# Side-chain swaps in a thioredoxin minibinder

Target, thioredoxin: MSDLVIEANSDNFGKIIEQGISLVDFWAPWCGPCKMQVPILEELAAETRDEARILKVNVDEAEDVAMKYGIQAIPTLILFKDGREVRRFVGVQSGESLANAITAQS

Starting binder: MIKALDVKATKGEDGRYTHAFLFQDLDDGGRLFGGFFLWPNDFAKELYENYTKEEIIAIGLERYNEIINNQ

A model of the two together, with the target as the first chain:
Amino acid sequence: MSDLVIEANSDNFGKIIEQGISLVDFWAPWCGPCKMQVPILEELAAETRDEARILKVNVDEAEDVAMKYGIQAIPTLILFKDGREVRRFVGVQSGESLANAITAQS
Amino acid sequence: MIKALDVKATKGEDGRYTHAFLFQDLDDGGRLFGGFFLWPNDFAKELYENYTKEEIIAIGLERYNEIINNQ
Repeated sequence: MSDLVIEANSDNFGKIIEQGISLVDFWAPWCGPCKMQVPILEELAAETRDEARILKVNVDEAEDVAMKYGIQAIPTLILFKDGREVRRFVGVQSGESLANAITAQS
Repeated sequence: MIKALDVKATKGEDGRYTHAFLFQDLDDGGRLFGGFFLWPNDFAKELYENYTKEEIIAIGLERYNEIINNQ
């Protein structure tokens, strides 16, 4: 189990994303495609440790966060820079696409 | 351009209806990807019980494009 992907919830989400680059994966336990995203994020987190934080948010447990950002499909990933959404991805994404998006914000 | 290729509908033991979609991104080398829409369960049940696979696939494609265009 990877310790590099940060589990975020209503209590800590805002503080984590307020500064720097954060990539947030919105997921649910019943979502098979979401589970395909997990190993990709684990590898990405290791590769981008110096550039960005990688988070996951369970939409069933943090409904207020999911509602705030208008999550209508899962998996959905949102890239934040200094607390601001700068890019959004709907559906499972490759590590390359996500890494490129992170680097573009650096 | 996104194509919707398939859908698998499931009625879970907890009464949740889910529709797992398979999409293809023709502008990204034909990459295949999947996902779920966060539909109210009553709507998902209606799709499961009263729509054909082809109709559900078309609905999913339209929904995906709506979501992407409203970002």

All structures and binding outcomes here are computed predictions, not measurements.

## Mutant 1

Problem: Would R16Q/R31E/F33Y/F36Y be predicted to bind less well than its parent, the starting design?

Solution: Yes, less well, so the parent stays. The binder loses positive charges on strands 2 and 3, gains a negative one, and adds hydroxyls to two strand 3 rings. Neither design docks convincingly, so contacts cannot explain the decline, and no single swap can be blamed.

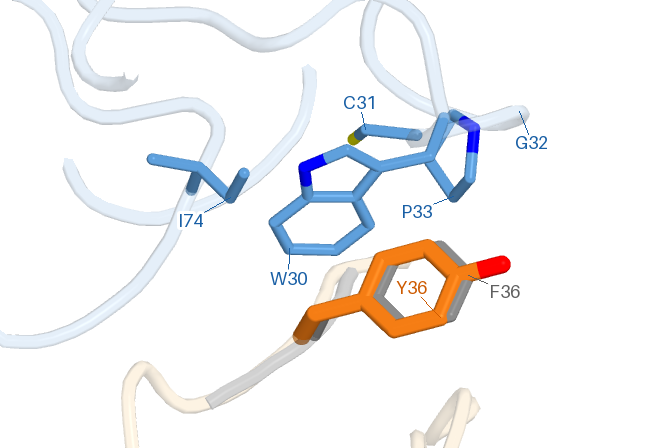
F36Y, with the old side chain in gray, the new in orange, and target Trp30, Cys31, Gly32, Pro33 and Ile74 in blue. In every panel, a dashed line is a polar contact in that particular model; the description keeps to bonds found in a majority of the models.

## Mutant 2

Problem: Is R63T a poorer predicted binder than the parent?

Solution: No, an equivalent one, and it is not kept. A long, charged side chain on binder helix 2 becomes short and neutral, but the binder's placement remains uncertain.

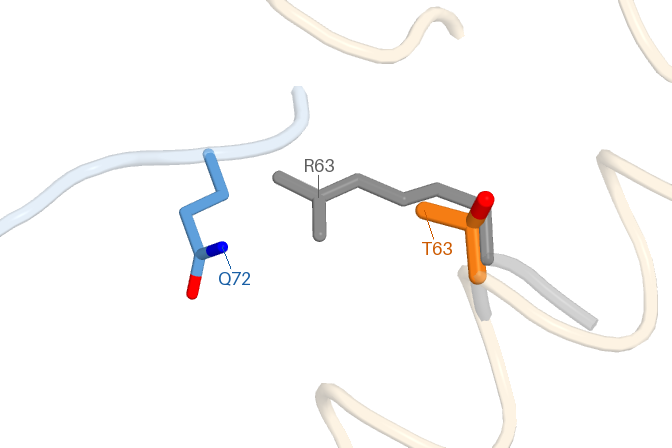
R63T shown with target Gln72.

## Mutant 3

Problem: What verdict would you give L38F for binding?

Solution: Neutral; predicted binding is flat, and the binder keeps Leu38. The swap puts a larger, aromatic hydrophobe on strand 3 without producing a reliable binding mode.

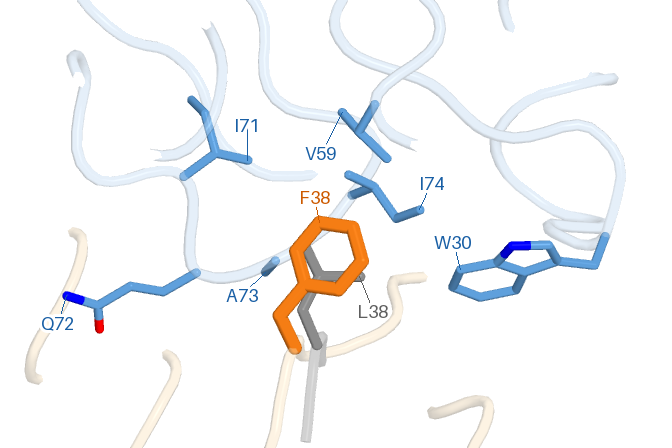
L38F with target Trp30, Val59 and Ile71 through Ile74.

## Mutant 4

Problem: Would R16G/R31L/L38R/Q71V be expected to bind less well than the parent?

Solution: Yes, and all four swaps are dropped. The binder's sheet loses two arginines and gains another in place of a leucine, while its last residue turns hydrophobic. Glycine can destabilize a strand, but without a trustworthy complex the cause stays open.

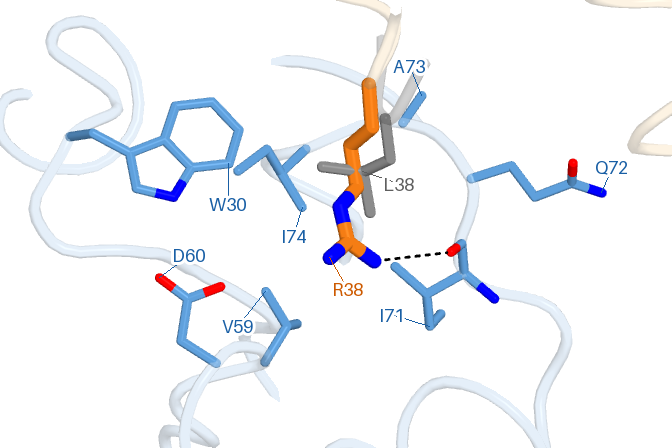
L38R with target Trp30, Val59, Asp60 and Ile71 through Ile74.

## Mutant 5

Problem: Is G34Y a poorer binder than the parent?

Solution: No, it is predicted to be equivalent, so binder Gly34 stays. Adding a large ring where strand 3 has no side chain leaves the docking unresolved.

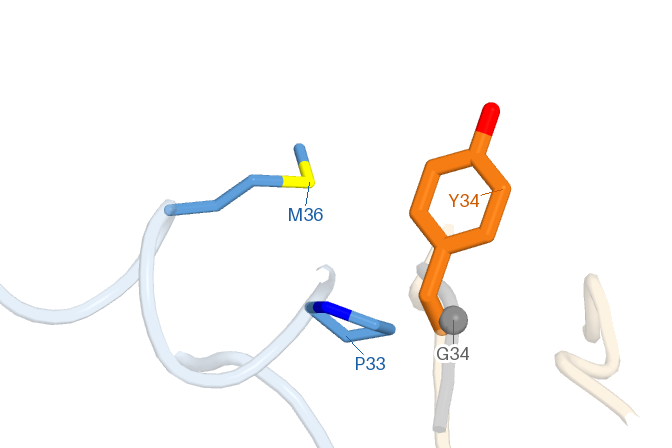
G34Y alongside target Pro33 and Met36.

## Mutant 6

Problem: How would you judge R31W for binding?

Solution: Neutral; computed binding is level, and the parent stands. Trading a positive charge on binder strand 3 for a broad aromatic surface still yields no dependable interface.

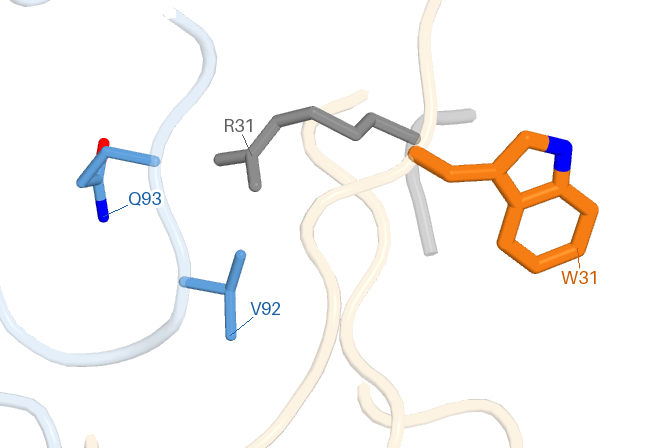
R31W with target Val92 and Gln93.

## Mutant 7

Problem: Would Y64F bind less well than the parent?

Solution: No, about as well by prediction, and it is set aside. Binder helix 2 keeps its ring and loses a hydroxyl. With neither design placed reliably, this says little about what the hydroxyl could contribute.

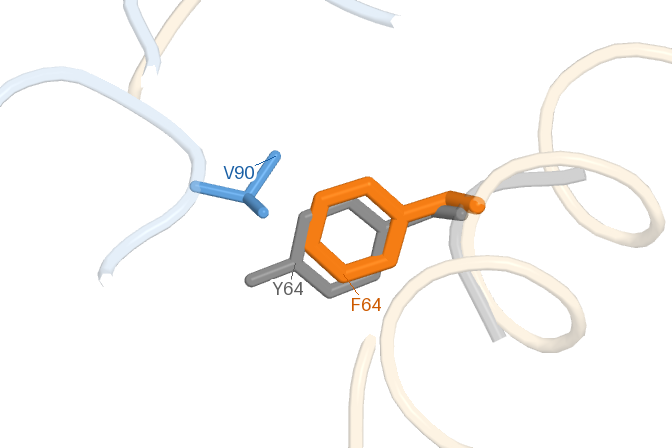
Y64F shown with target Val90.

## Mutant 8

Problem: Is G34P a poorer predicted binder than the parent?

Solution: No, an equivalent one, and the parent is unchanged. Proline restricts the backbone of binder strand 3 and removes an amide hydrogen. A tie between two uncertain complexes does not show that a formed interface would tolerate this.

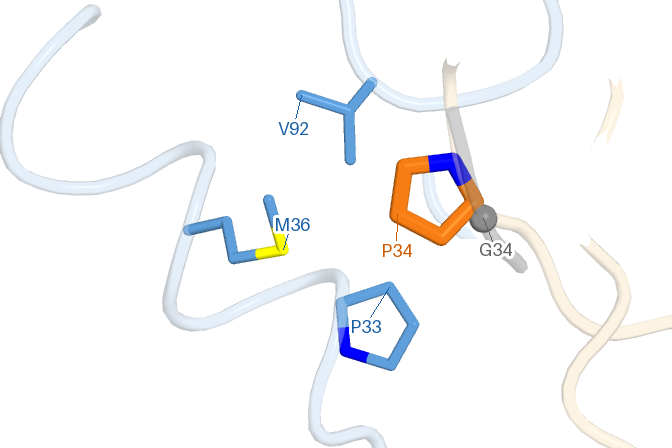
G34P with target Pro33, Met36 and Val92.

## Mutant 9

Problem: What verdict would you give A20E for binding?

Solution: Favorable; predicted binding goes up, and this becomes the parent. With Ala20 on strand 2 the binder has no well-defined placement; with Glu20 it does, and the new side chain rests against target Pro33.

That proline belongs to the target's Cys-Gly-Pro-Cys active site, at the start of a helix. Glutamate plausibly suits the spot because its methylenes can reach the ring, while negative charge is generally favored near a helix's amino end.

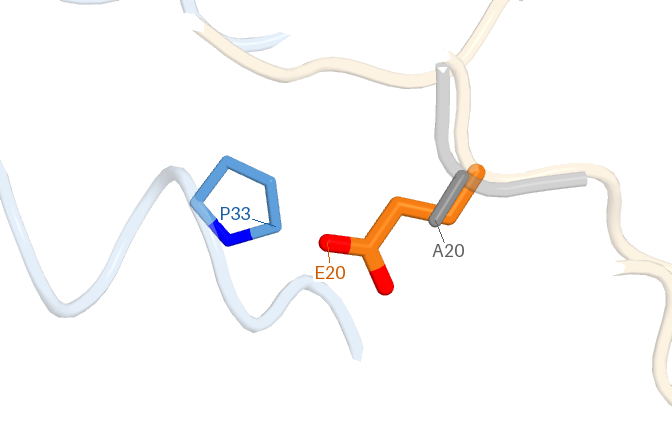
A20E shown with target Pro33.

## Mutant 10

Problem: Would F36A bind less well than the parent?

Solution: No, it is predicted to bind far better and becomes the parent. On binder strand 3, Phe36 lies against target Trp30, Cys31 and Pro33. Ala36 gives up that packing but retains the main-chain hydrogen bond with target Ile74.

Contacts appear elsewhere: binder Arg16 meets target Trp30, binder Glu20 hydrogen-bonds to the backbone of target Gly32, and binder Phe33 settles against target Val92. The bulky ring at position 36 may have been keeping the rest of the sheet from seating properly.

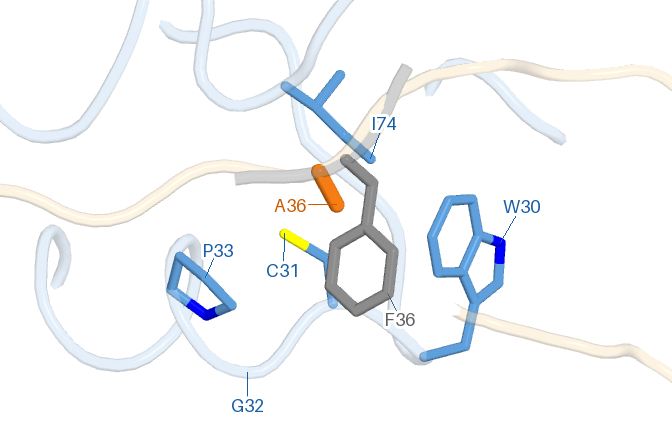
F36A with target Trp30 through Pro33 and Ile74.

## Mutant 11

Problem: Is G35A a poorer binder than the parent?

Solution: No, it is modelled as equivalent and is not adopted here. Binder Gly35, on strand 3, grazes target Pro33, Ile74 and Pro75. Alanine also brushes target Gly91, so the methyl seems to fit without adding much packing.

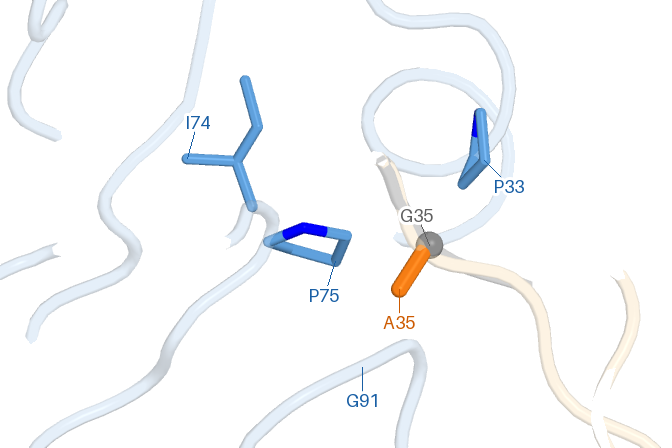
G35A with target Pro33, Ile74, Pro75 and Gly91.

## Mutant 12

Problem: How would you rate I68V for binding?

Solution: Neutral; predicted binding is flat, and binder Ile68 stays. Either branched side chain reaches from helix 2 to target Val90. Binder Tyr64 loses its hydrogen bond to that valine's backbone, which suggests the bond is not essential here.

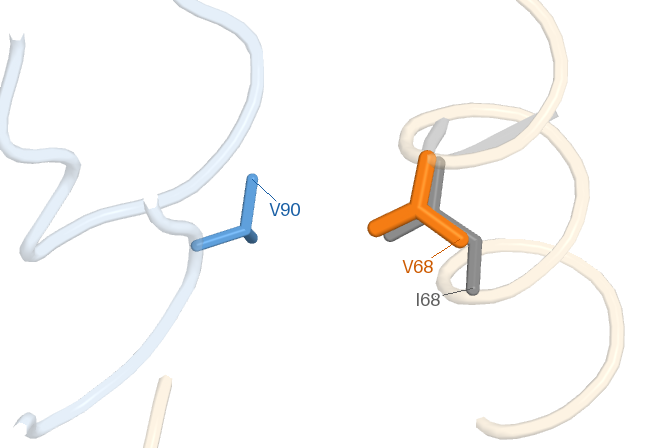
I68V alongside target Val90.

## Mutant 13

Problem: Would T18I be expected to bind less well than the parent?

Solution: No, about as well, so binder Thr18 remains. Both residues are beta-branched, suiting strand 2, and both lean on target Trp30. Threonine apparently supplies enough surface already.

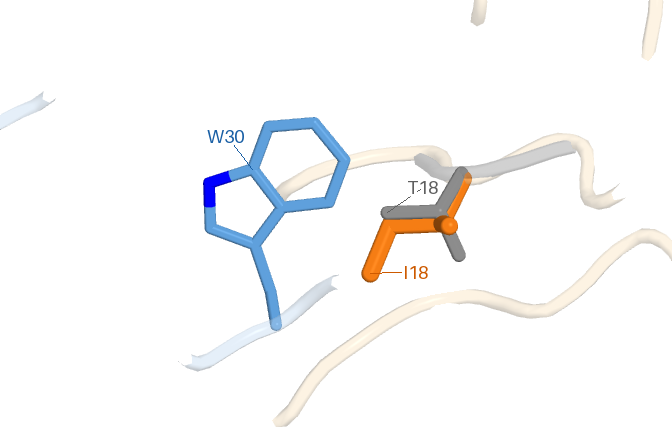
T18I shown with target Trp30.

## Mutant 14

Problem: Is T10S/G12L/G35A/F37I a poorer binder than the parent?

Solution: No, it is a better predicted binder, and all four swaps carry forward. On binder strand 1, position 10 makes no lasting contact either way, but Leu12 reaches target Trp30, which Gly12 does not. On strand 3, Ala35 adds a light touch on target Gly91, while Ile37 replaces Phe37's packing against target Ala73 with glancing contacts to Gln72 and Ala73.

Target Trp30 also gains binder Ala36 as a partner and loses binder Arg16, and binder Leu38 exchanges target Val59 for Ala73. More hydrophobic cover for the tryptophan could explain the gain. However, only G35A has been tried alone, without effect, so the credit belongs to the group.

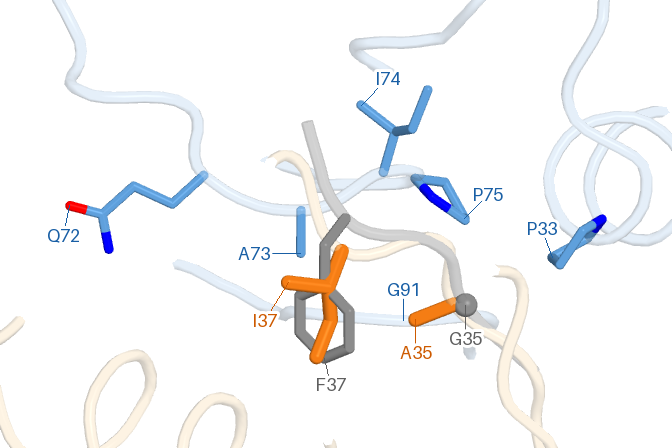
G35A/F37I with target Pro33, Gln72 through Pro75, and Gly91.

## Mutant 15

Problem: What verdict would you give E20D/L38F/R63E/I67M for binding?

Solution: Unfavorable; predicted binding goes down, and the parent stays. Binder Asp20, though shorter, preserves the contacts with target Gly32 and Pro33. Binder Phe38 keeps the main-chain bond to target Gln72 and most of leucine's packing, but loses target Ala73.

On binder helix 2, position 63 only skims target Gln72 with either charge, and Met67 stays on Gln72 while leaving target Val90 for Ala73. A poorer hydrophobic fit is possible, but the contact changes are modest and single out no swap.

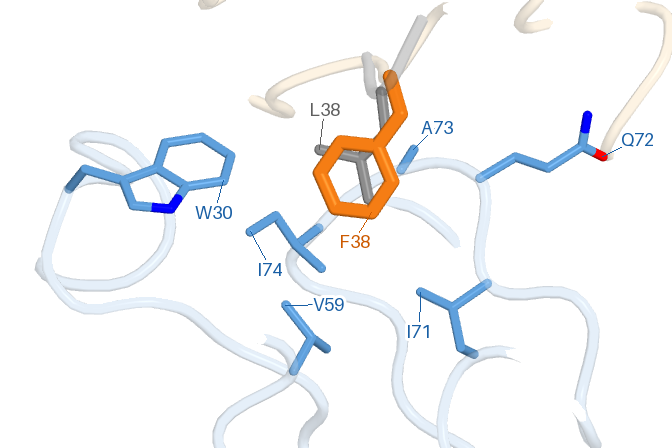
L38F with target Trp30, Val59 and Ile71 through Ile74.

## Mutant 16

Problem: Would F33D be predicted to bind less well than the parent?

Solution: Yes, less well, so binder Phe33 is retained. Its ring extends from strand 3 over target Gly91 and Val92, whereas aspartate only grazes these and Val90. Binder Arg31 also loses its hydrogen bond to the backbone of target Val92. A short carboxylate probably covers this nonpolar patch poorly and is costly to remove from water.

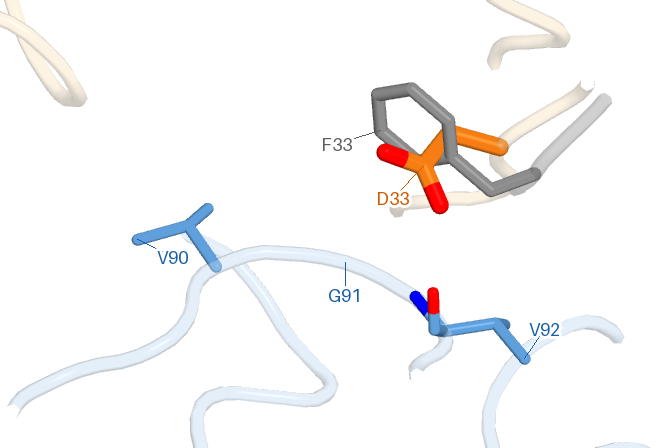
F33D with target Val90, Gly91 and Val92.

## Mutant 17

Problem: Is F33Y/L38F/R63Q/I67T a poorer binder than the parent?

Solution: Yes, far poorer by prediction, and it is discarded. Binder Tyr33 still covers target Gly91 and Val92. Binder Phe38 keeps its main-chain bond but trades target Ala73 for Val59. On helix 2, Gln63 gains a hydrogen bond to target Gln72, while Thr67 hardly reaches target Gln72 and Val90, both of which Ile67 packs against.

Losing that packing may outweigh a new hydrogen bond, which must compete with water. The added hydroxyl at 33 and bulk at 38 could also contribute; the four effects cannot be separated.

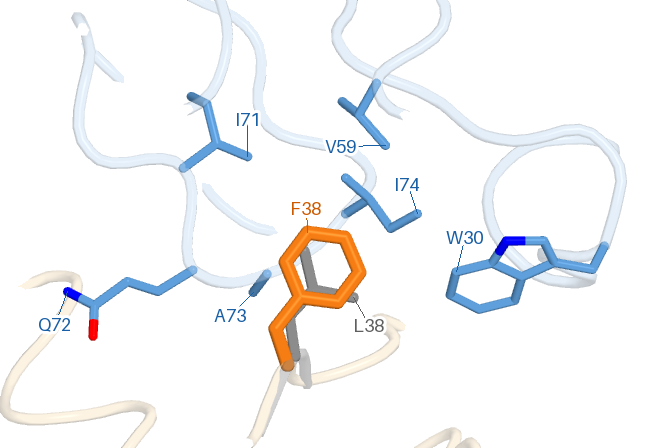
L38F shown with target Trp30, Val59 and Ile71 through Ile74.

## Mutant 18

Problem: How would you judge R16S for binding?

Solution: Neutral; computed binding is flat, and binder Arg16 stays. From strand 2 it forms a salt bridge with target Asp60, while serine makes no persistent contact. The ion pair seems to add little, perhaps because water solvates the separated charges nearly as well.

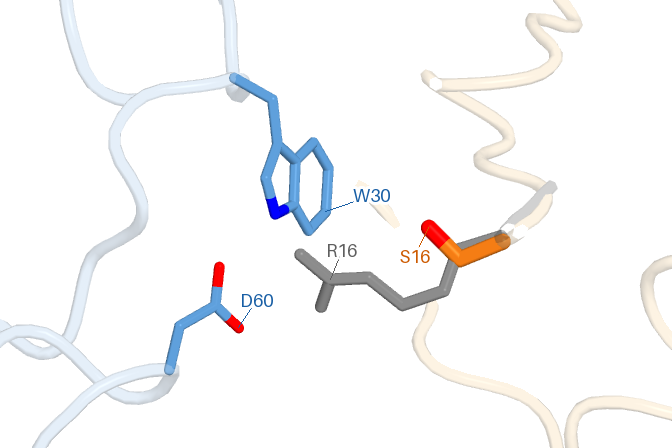
R16S with target Trp30 and Asp60.

## Mutant 19

Problem: Would Q71H bind less well than the parent?

Solution: No, it is expected to bind about as well and is not kept. Both glutamine and histidine rest against target Arg88 from the binder's terminal loop, so this contact appears to accept either polar side chain.

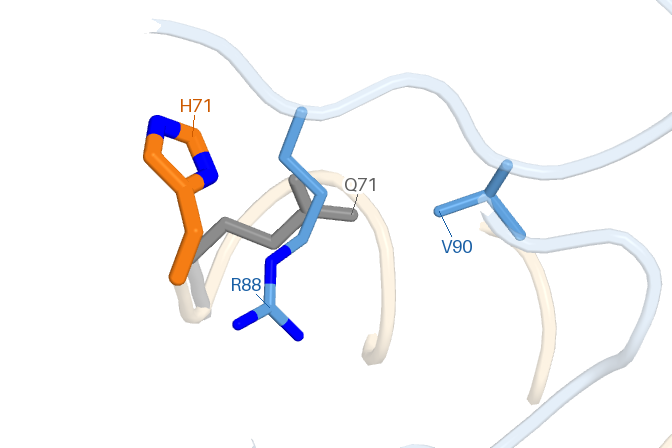
Q71H with target Arg88 and Val90.

## What the predictions favor

The best design overall is mutant 14, carrying T10S/G12L/A20E/G35A/F36A/F37I relative to the start and predicted to bind far better than it.

Final binder: MIKALDVKASKLEDGRYTHEFLFQDLDDGGRLFGAAILWPNDFAKELYENYTKEEIIAIGLERYNEIINNQ

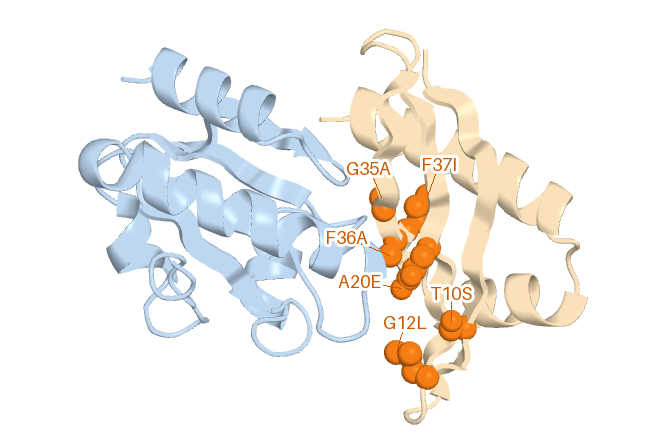
The whole final complex, with the target pale blue, the binder pale orange, and side chains that differ from the start as orange spheres.

The predictions favor a binder strand that pairs with thioredoxin's loops: binder Gly34, Ala36 and Leu38 make main-chain hydrogen bonds with target Val92, Ile74 and Gln72, respectively. The clearest side-chain preferences, each isolated by a single swap, are small alanine over phenylalanine at binder position 36, glutamate over alanine at 20 beside target Gly32 and Pro33, and phenylalanine over aspartate at 33 against target Gly91 and Val92.

Hydrophobic packing surrounds this strand. Binder Leu12, Thr18, Ala36 and Leu38 gather around target Trp30, while binder Tyr64, Ile67 and Ile68 cover target Val90. Leucine at 12 and 38 and isoleucine at 67 appear preferable, though that evidence comes from combined swaps. Binder positions 16, 18, 68 and 71 tolerate the replacements tried.

The predictions argue against bulk at binder position 36, a short charged residue at 33 and, more tentatively, giving up nonpolar packing for an extra polar contact. Swaps that look neutral before the binder has a defined placement, such as those at Gly34, should not be assumed safe once the interface forms.